The target was HigB, the mRNA-cleaving toxin of the HigB-HigA toxin-antitoxin system from Gammaproteobacteria. The site we will look at lay across several of its strands and took in helices near both ends of the chain.

Here is the target sequence: MHVIAKEAFERAIRQFPHDKTALLATYRALKESEYPTPETLKQTFASLDNFRFRHKWWVINIGGNNLRLIAYINFVNKRVFVKHIVTHTEYDKLNAYYRRHAQ

The binder was a nanobody of 123 residues, which began as: QLQLVETGGGLVKPGGSLRLSCVVSGFDEDYNGLAWVRQAPGKELEWVSSIDLEDGYAYYEDSVKGRFTISTDNAKNTLYLQMSSLKPEDTAVYYCARALALFGDSRDGFGHWGQGTQVTVSS

Computed backbone of the complex, before any changes:
Amino acid sequence: MHVIAKEAFERAIRQFPHDKTALLATYRALKESEYPTPETLKQTFASLDNFRFRHKWWVINIGGNNLRLIAYINFVNKRVFVKHIVTHTEYDKLNAYYRRHAQ
Amino acid sequence: QLQLVETGGGLVKPGGSLRLSCVVSGFDEDYNGLAWVRQAPGKELEWVSSIDLEDGYAYYEDSVKGRFTISTDNAKNTLYLQMSSLKPEDTAVYYCARALALFGDSRDGFGHWGQGTQVTVSS
Repeated sequence: MHVIAKEAFERAIRQFPHDKTALLATYRALKESEYPTPETLKQTFASLDNFRFRHKWWVINIGGNNLRLIAYINFVNKRVFVKHIVTHTEYDKLNAYYRRHAQ
Repeated sequence: QLQLVETGGGLVKPGGSLRLSCVVSGFDEDYNGLAWVRQAPGKELEWVSSIDLEDGYAYYEDSVKGRFTISTDNAKNTLYLQMSSLKPEDTAVYYCARALALFGDSRDGFGHWGQGTQVTVSS
């Protein structure tokens, strides 16, 4: 998949150095393979779930339950647009925000 | 290379309005959003507003919500911030920035920065 952008993962590694290995593994798995459907992506990322407040947005856990990747994923053109990489605690705040502004 | 140039700052009385512009050149497919951030004298950078270039959704910091409107004009490669009901607390240098995270920590979610434009709200 084309991951937009690599810089989002690089910045996450600087923010969360204890999760560096998991962040790199996630980036490589997304970049180095193509996933034609959500089902194929879930085979690699068992935590894959819908982000219910935005169409075609998905959530993947990184480092067990430490971090959440929120991304828009186009399975047809094979593009991943990184929206957020945050802690579980910040994810709850983002979730409340997006629920309040669901459209 | 992505280049961002801000204009439209100035001196305005409380309750007044300004429209900031940011001309974007050297489009880079490695970003999916644009943002306005500001720095008041003696303060840290503060995220103001972001727009997702993929779906057009706009996001606002709570203190500006309902007063500021972010928008784009793709024909002119320009990002706007329409500011209304301006308050002395809005006095800052305003920067246009590449947003790699739509909002959150104002430093970590933003890449390239413009030079800034001064907004001063004073009687």

Numbering runs sequentially along each chain and follows no antibody scheme. Every structure and binding effect here was predicted by computation, not measured at the bench.

At the outset, the nanobody's CDR3 loop reached from E7, R11 and Q15 on the target's N-terminal helix, over the strand carrying K83 and H84, to Y97 and Y98 on its C-terminal helix. CDR2 met target K83 and several aromatic side chains, while CDR1 lay against F81 and V82. Each round made one substitution in the binder and compared the result with the working design, meaning the best sequence so far.

## Round 1: L100F

We begin in CDR3 with L100F, which was disfavored by the calculation. The leucine had rested against target E7 and R11, but with phenylalanine there, the nanobody could not be placed reliably on the target. A broad, rigid ring may have fitted poorly against that helix. The starting sequence remained the working design.

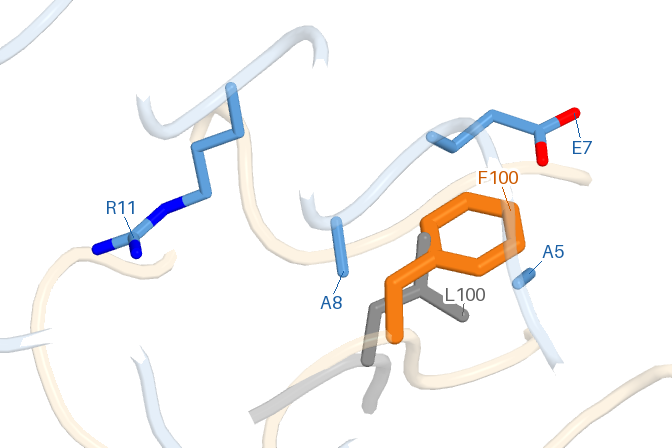
L100F is shown with the old side chain in gray, the new one in orange, and target A5, E7, A8 and R11 in blue. Here and below, any dashes link polar atoms that lie close in one sampled model; only those that persist from model to model count as bonds in the text.

## Round 2: L100G

With L100G at the same position, predicted affinity was far lower, and no dependable bound arrangement emerged. Charged residues such as target E7 and R11 have hydrocarbon stems that a leucine can lean on. Glycine offers them no side chain, and it probably loosened the loop as well. Leucine stayed.

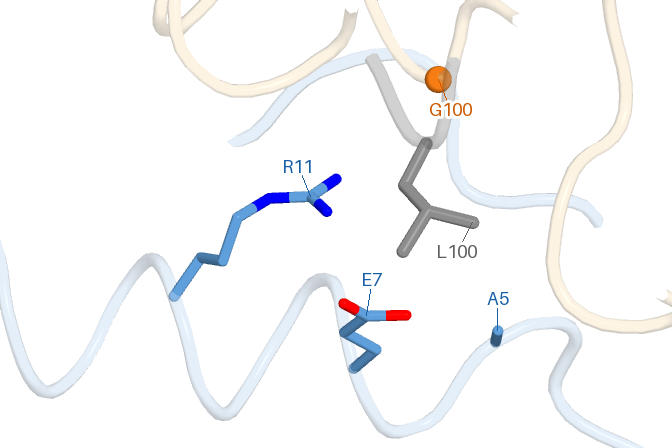
L100G is shown beside target A5, E7 and R11.

## Round 3: F110Y

Farther along CDR3, F110Y was predicted to be advantageous and entered the working design. The phenylalanine had only grazed target R11, and the tyrosine made no lasting contact with the target. The gains appeared elsewhere: binder E54 formed a salt bridge with target K83, binder D62 formed another with target R100, and a backbone hydrogen bond linked binder D108 to target R11. The added hydroxyl may therefore have acted indirectly, by adjusting how the loop sat.

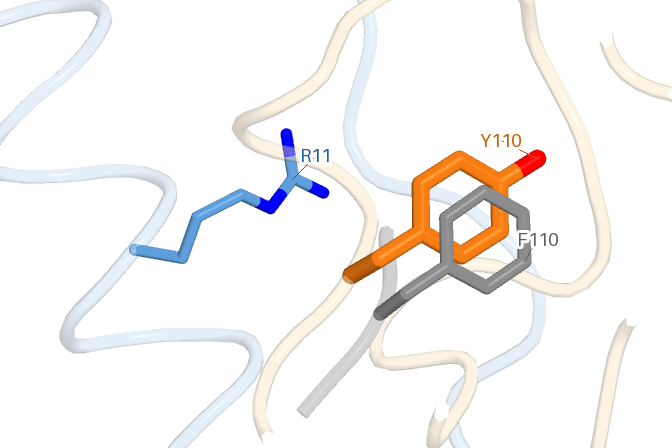
F110Y is shown with target R11.

## Round 4: L102R

The calculation strongly disfavored L102R, and it was dropped. This CDR3 leucine had lain against target W57 and K83, its backbone hydrogen-bonded to the backbone of K83. The arginine variant gave no trustworthy complex. A plausible reading is that a long, positively charged side chain was unwelcome beside a positively charged lysine.

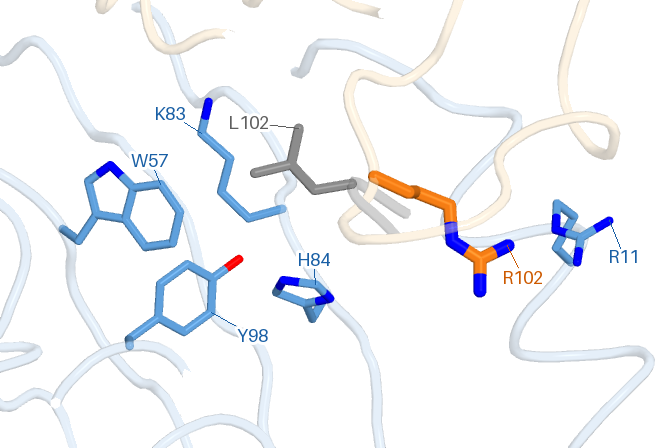
L102R is shown among target R11, W57, K83, H84 and Y98.

## Round 5: G111A

Next came G111A, also in CDR3, and predicted affinity was higher. Neither glycine nor alanine engaged the target consistently, so the contacts did not explain the gain. Alanine allows fewer backbone conformations and might have steadied the loop. The working design now carried F110Y+G111A.

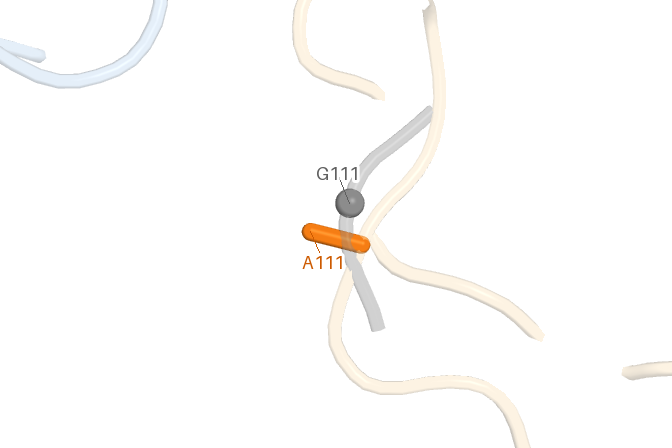
G111A is shown with no target residue near enough to be drawn.

## Round 6: L102Q

Back at position 102, L102Q was predicted to be damaging and was not kept. Glutamine preserved the backbone hydrogen bond to target K83, but its packing shifted from K83 to H84. Elsewhere, binder Y57 settled against target R54, and binder E54 lost its salt bridge to K83. A polar amide may have been a poorer partner than leucine for the hydrocarbon part of that lysine.

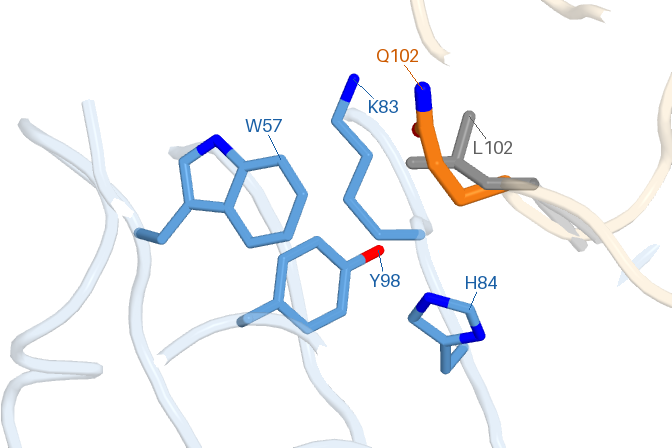
L102Q is shown with target W57, K83, H84 and Y98.

## Round 7: L102V

L102V was predicted to be tolerated, ranking about level with the working design, which kept its leucine. Valine held both the backbone bond and the packing against target K83, and it also reached H84. Notice that the salt bridge from binder E54 disappeared here too, so that loss alone was unlikely to explain the glutamine result. Taken together, the variants suggested a preference for a nonpolar side chain at 102.

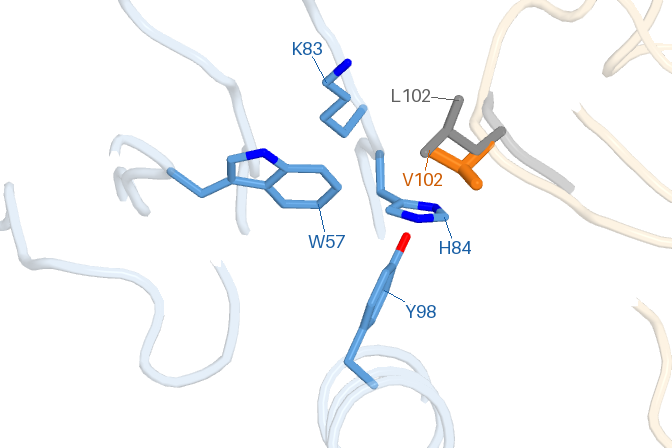
L102V is shown with target W57, K83, H84 and Y98.

## Round 8: D55F

Turning to CDR2, D55F was predicted to be highly damaging. The aspartate had merely brushed target W57, yet the variant had no convincing placement on the target. So faint a contact did not account for the result. Perhaps the ring was too bulky, or the aspartate supported the turn of the loop. D55 was retained.

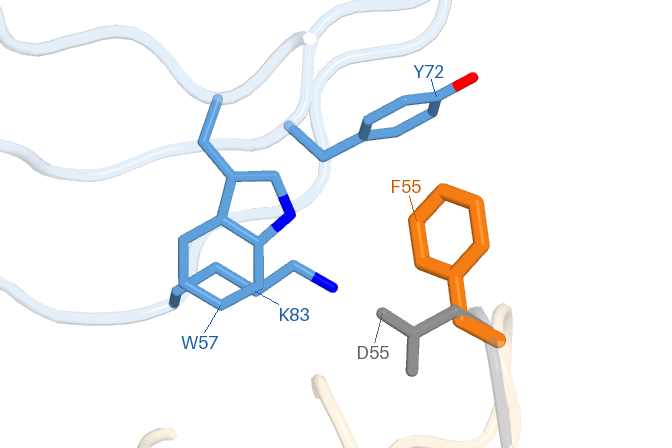
D55F is laid onto the earlier design's pose, near target W57, Y72 and K83.

## Round 9: Y59T

Predicted affinity was much lower with Y59T, another CDR2 substitution. The tyrosine had nestled against target Y97 and Y98 on the C-terminal helix, and without it the binding geometry became uncertain. Threonine is short and has no ring, so it probably could not replace that aromatic packing. The working design kept Y59.

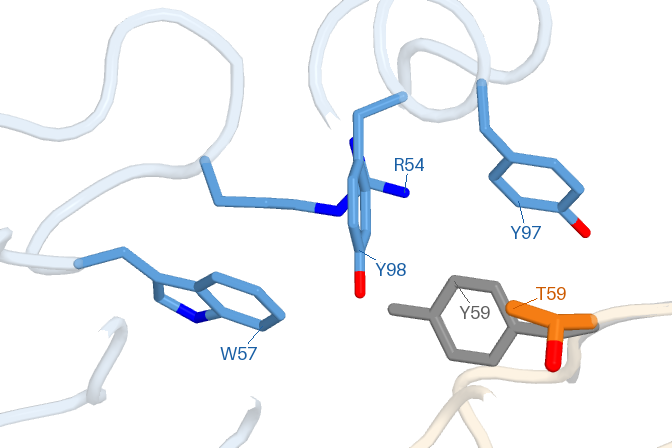
Y59T is laid onto the earlier design's pose, near target R54, W57, Y97 and Y98.

## Round 10: E54D

E54D, which shortened a CDR2 side chain by one carbon, was disfavored by the calculation and set aside. Like the glutamate, the aspartate lay against target Y72 and F81 and formed a salt bridge with K83. The unchanged partners left the decline unexplained, although the longer glutamate may have reached them with less strain.

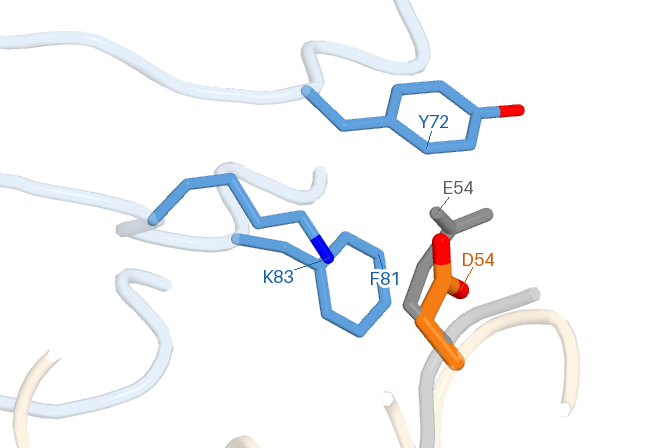
E54D is shown with target Y72, F81 and K83.

## Round 11: A101N

In CDR3, A101N was strongly favored by the calculation. Alanine had only skimmed target R11, K83 and H84. Asparagine pressed against H84 and made a hydrogen bond to the backbone of target I85. Nearby, binder L100 gained packing against target E7 and A8, and binder S106 gained a hydrogen bond to target Q15.

An amide is well suited to pairing with exposed backbone on a strand, and this anchor probably helped seat the rest of the loop. The working design became F110Y+G111A+A101N.

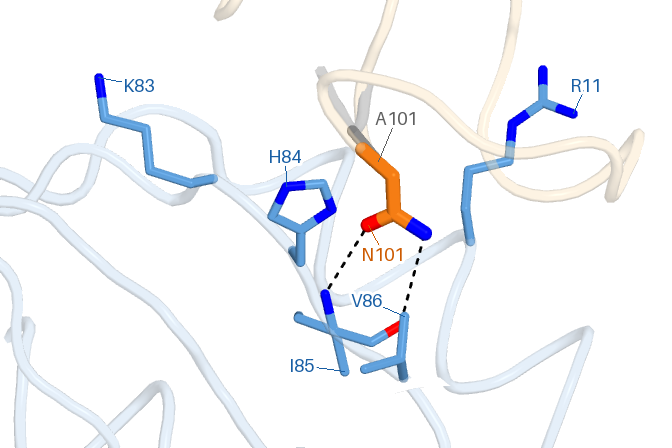
A101N is shown among target R11, K83, H84, I85 and V86.

## Round 12: L100I

For L100I, predicted affinity was lower, so leucine remained. Both isomers touched target E7, A8 and R11, but the surroundings changed. Hydrogen bonds from binder S106 to target Q15 and from binder H112 to target E7 were lost, and binder E29 came close to the like-charged E7. Binder D62 did gain a hydrogen bond to target H101. Isoleucine branches nearer the backbone, which may have nudged the loop out of position.

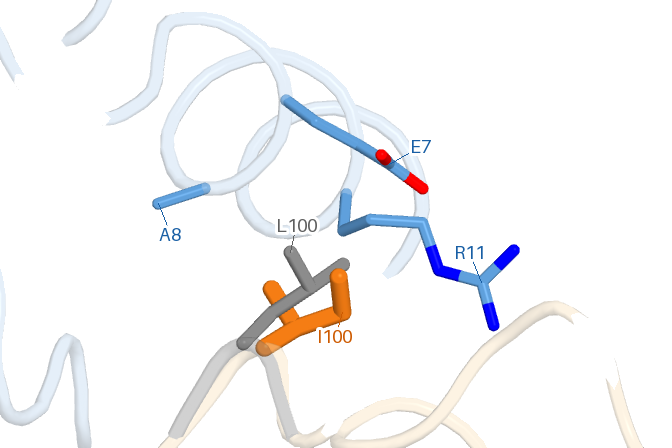
L100I is shown against target E7, A8 and R11.

## Round 13: D30L

Over in CDR1, D30L left predicted affinity about the same and was not carried forward. The aspartate had made a hydrogen bond to target H2, whereas leucine found no persistent partner. That bond apparently contributed little, as often happens when water can satisfy the same polar groups.

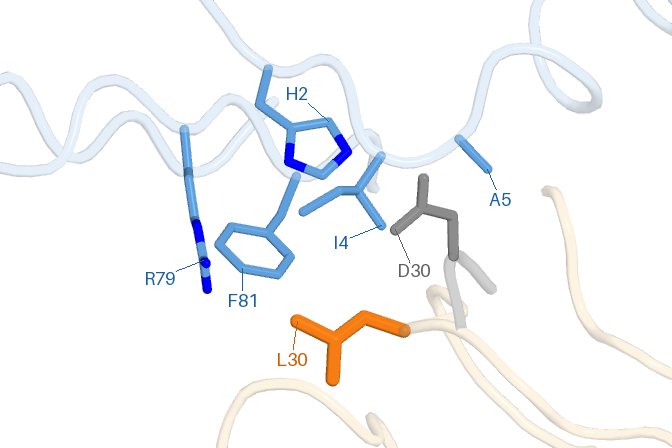
D30L is shown with target H2, I4, A5, R79 and F81.

## Round 14: D30N

D30N was predicted to be tolerated, with no clear gain or loss. Asparagine kept the shape of aspartate without its charge, and traded the hydrogen bond for glancing contact with target H2, I4 and A5. Both substitutions thus pointed to a permissive position. The working design still had D30.

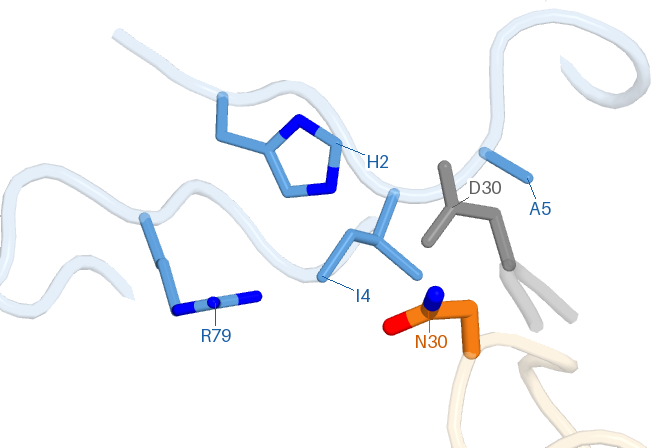
D30N is shown with target H2, I4, A5 and R79.

## Round 15: Y110G

Returning to CDR3, Y110G was predicted to be severely damaging. The tyrosine had only marginal contact with target R11 by this stage, but its removal left no well-defined complex. As in round 3, the effect was larger than direct contact would suggest. The ring may have braced CDR3 from within, a job glycine could not do. Y110 stayed.

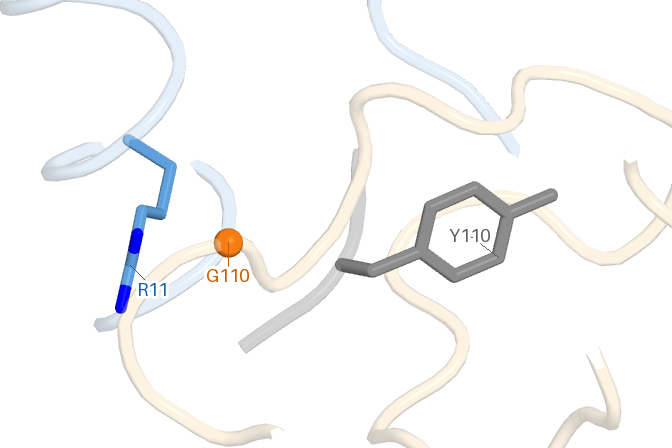
Y110G is laid onto the earlier design's pose, near target R11.

## Round 16: L100Y

The calculation heavily disfavored L100Y, and leucine was kept. Tyrosine still lay against target E7 and R11 but no longer against A8. Target E7 also lost its salt bridge with binder R98 and its hydrogen bond with binder H112. The large ring probably crowded those neighbors away, which would fit the earlier result with phenylalanine.

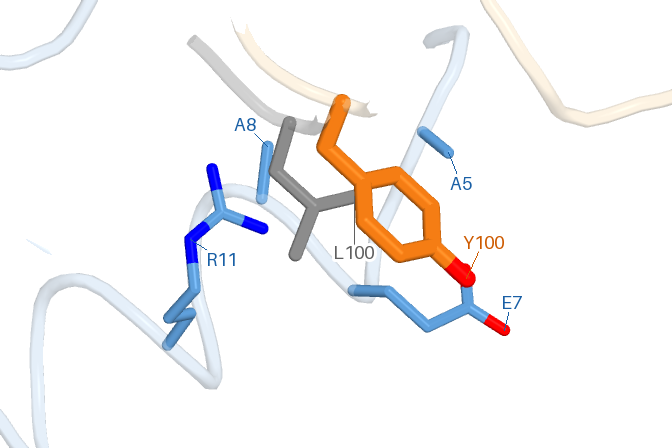
L100Y is shown beside target A5, E7, A8 and R11.

## Round 17: R98T

With R98T, at the base of CDR3, predicted affinity was far lower. The arginine had formed a salt bridge with target E7, and the threonine variant could not be positioned with any certainty. Threonine has neither the charge nor the reach for that pairing, though it may also have altered the shape of the loop. The working design was unchanged.

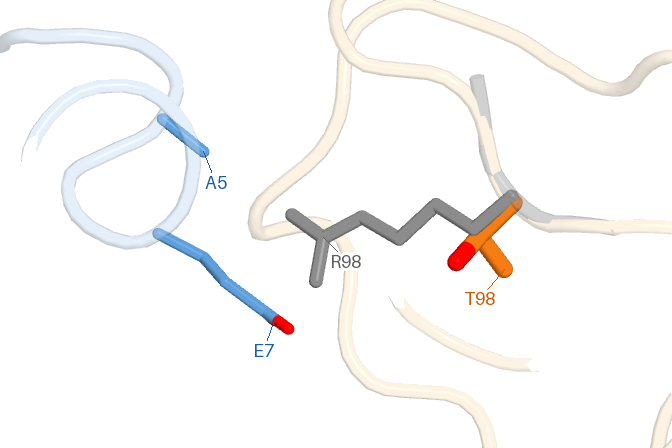
R98T is laid onto the earlier design's pose, near target A5 and E7.

## The final design and what the predictions favored

The best design of the series was A101N+F110Y+G111A. Its predicted affinity was far higher than that of the start, and its interface was modelled with confidence.

Its sequence was: QLQLVETGGGLVKPGGSLRLSCVVSGFDEDYNGLAWVRQAPGKELEWVSSIDLEDGYAYYEDSVKGRFTISTDNAKNTLYLQMSSLKPEDTAVYYCARALNLFGDSRDGYAHWGQGTQVTVSS

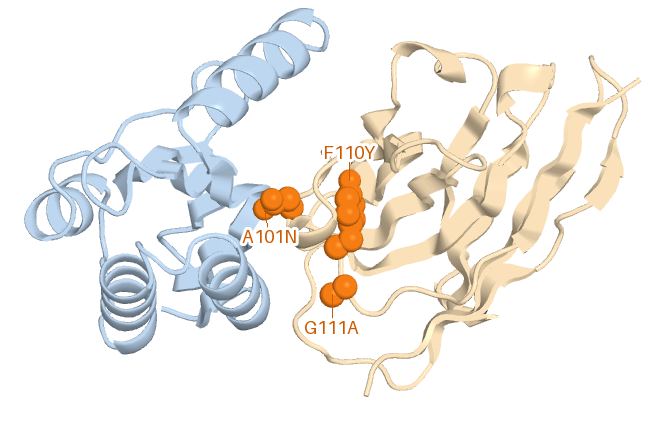
The whole final complex is shown with the target in pale blue, the binder in pale orange, and the side chains that differ from the start as orange spheres.

So what did this target want from a binder? At its N-terminal helix, the predictions favored an arginine at binder position 98 to pair with target E7, and a leucine at 100 to lie along E7, A8 and R11. At the strand running from K83 to I85, they favored an asparagine at binder position 101 for its hydrogen bond to the backbone, and a nonpolar leucine or valine at 102.

In CDR2, the preferred residues were a glutamate at 54, reaching target Y72, F81 and K83, and a tyrosine at 59 against target Y97 and Y98. Binder F103 and W47 joined that aromatic patch, and binder D52 paired with target K83, but those positions were never varied. Residues with little or no target contact mattered too: the calculation preferred tyrosine at 110, alanine at 111 and aspartate at 55, possibly for the shape of their loops. Binder position 30 accepted both alternatives tried.

The predictions argued against aromatic rings at 55 or 100, glycine at 100 or 110, arginine or glutamine at 102, and threonine at 59 or 98. Even E54D and L100I lowered predicted affinity, so at those positions the calculation favored a particular length and branching as well as a particular chemistry.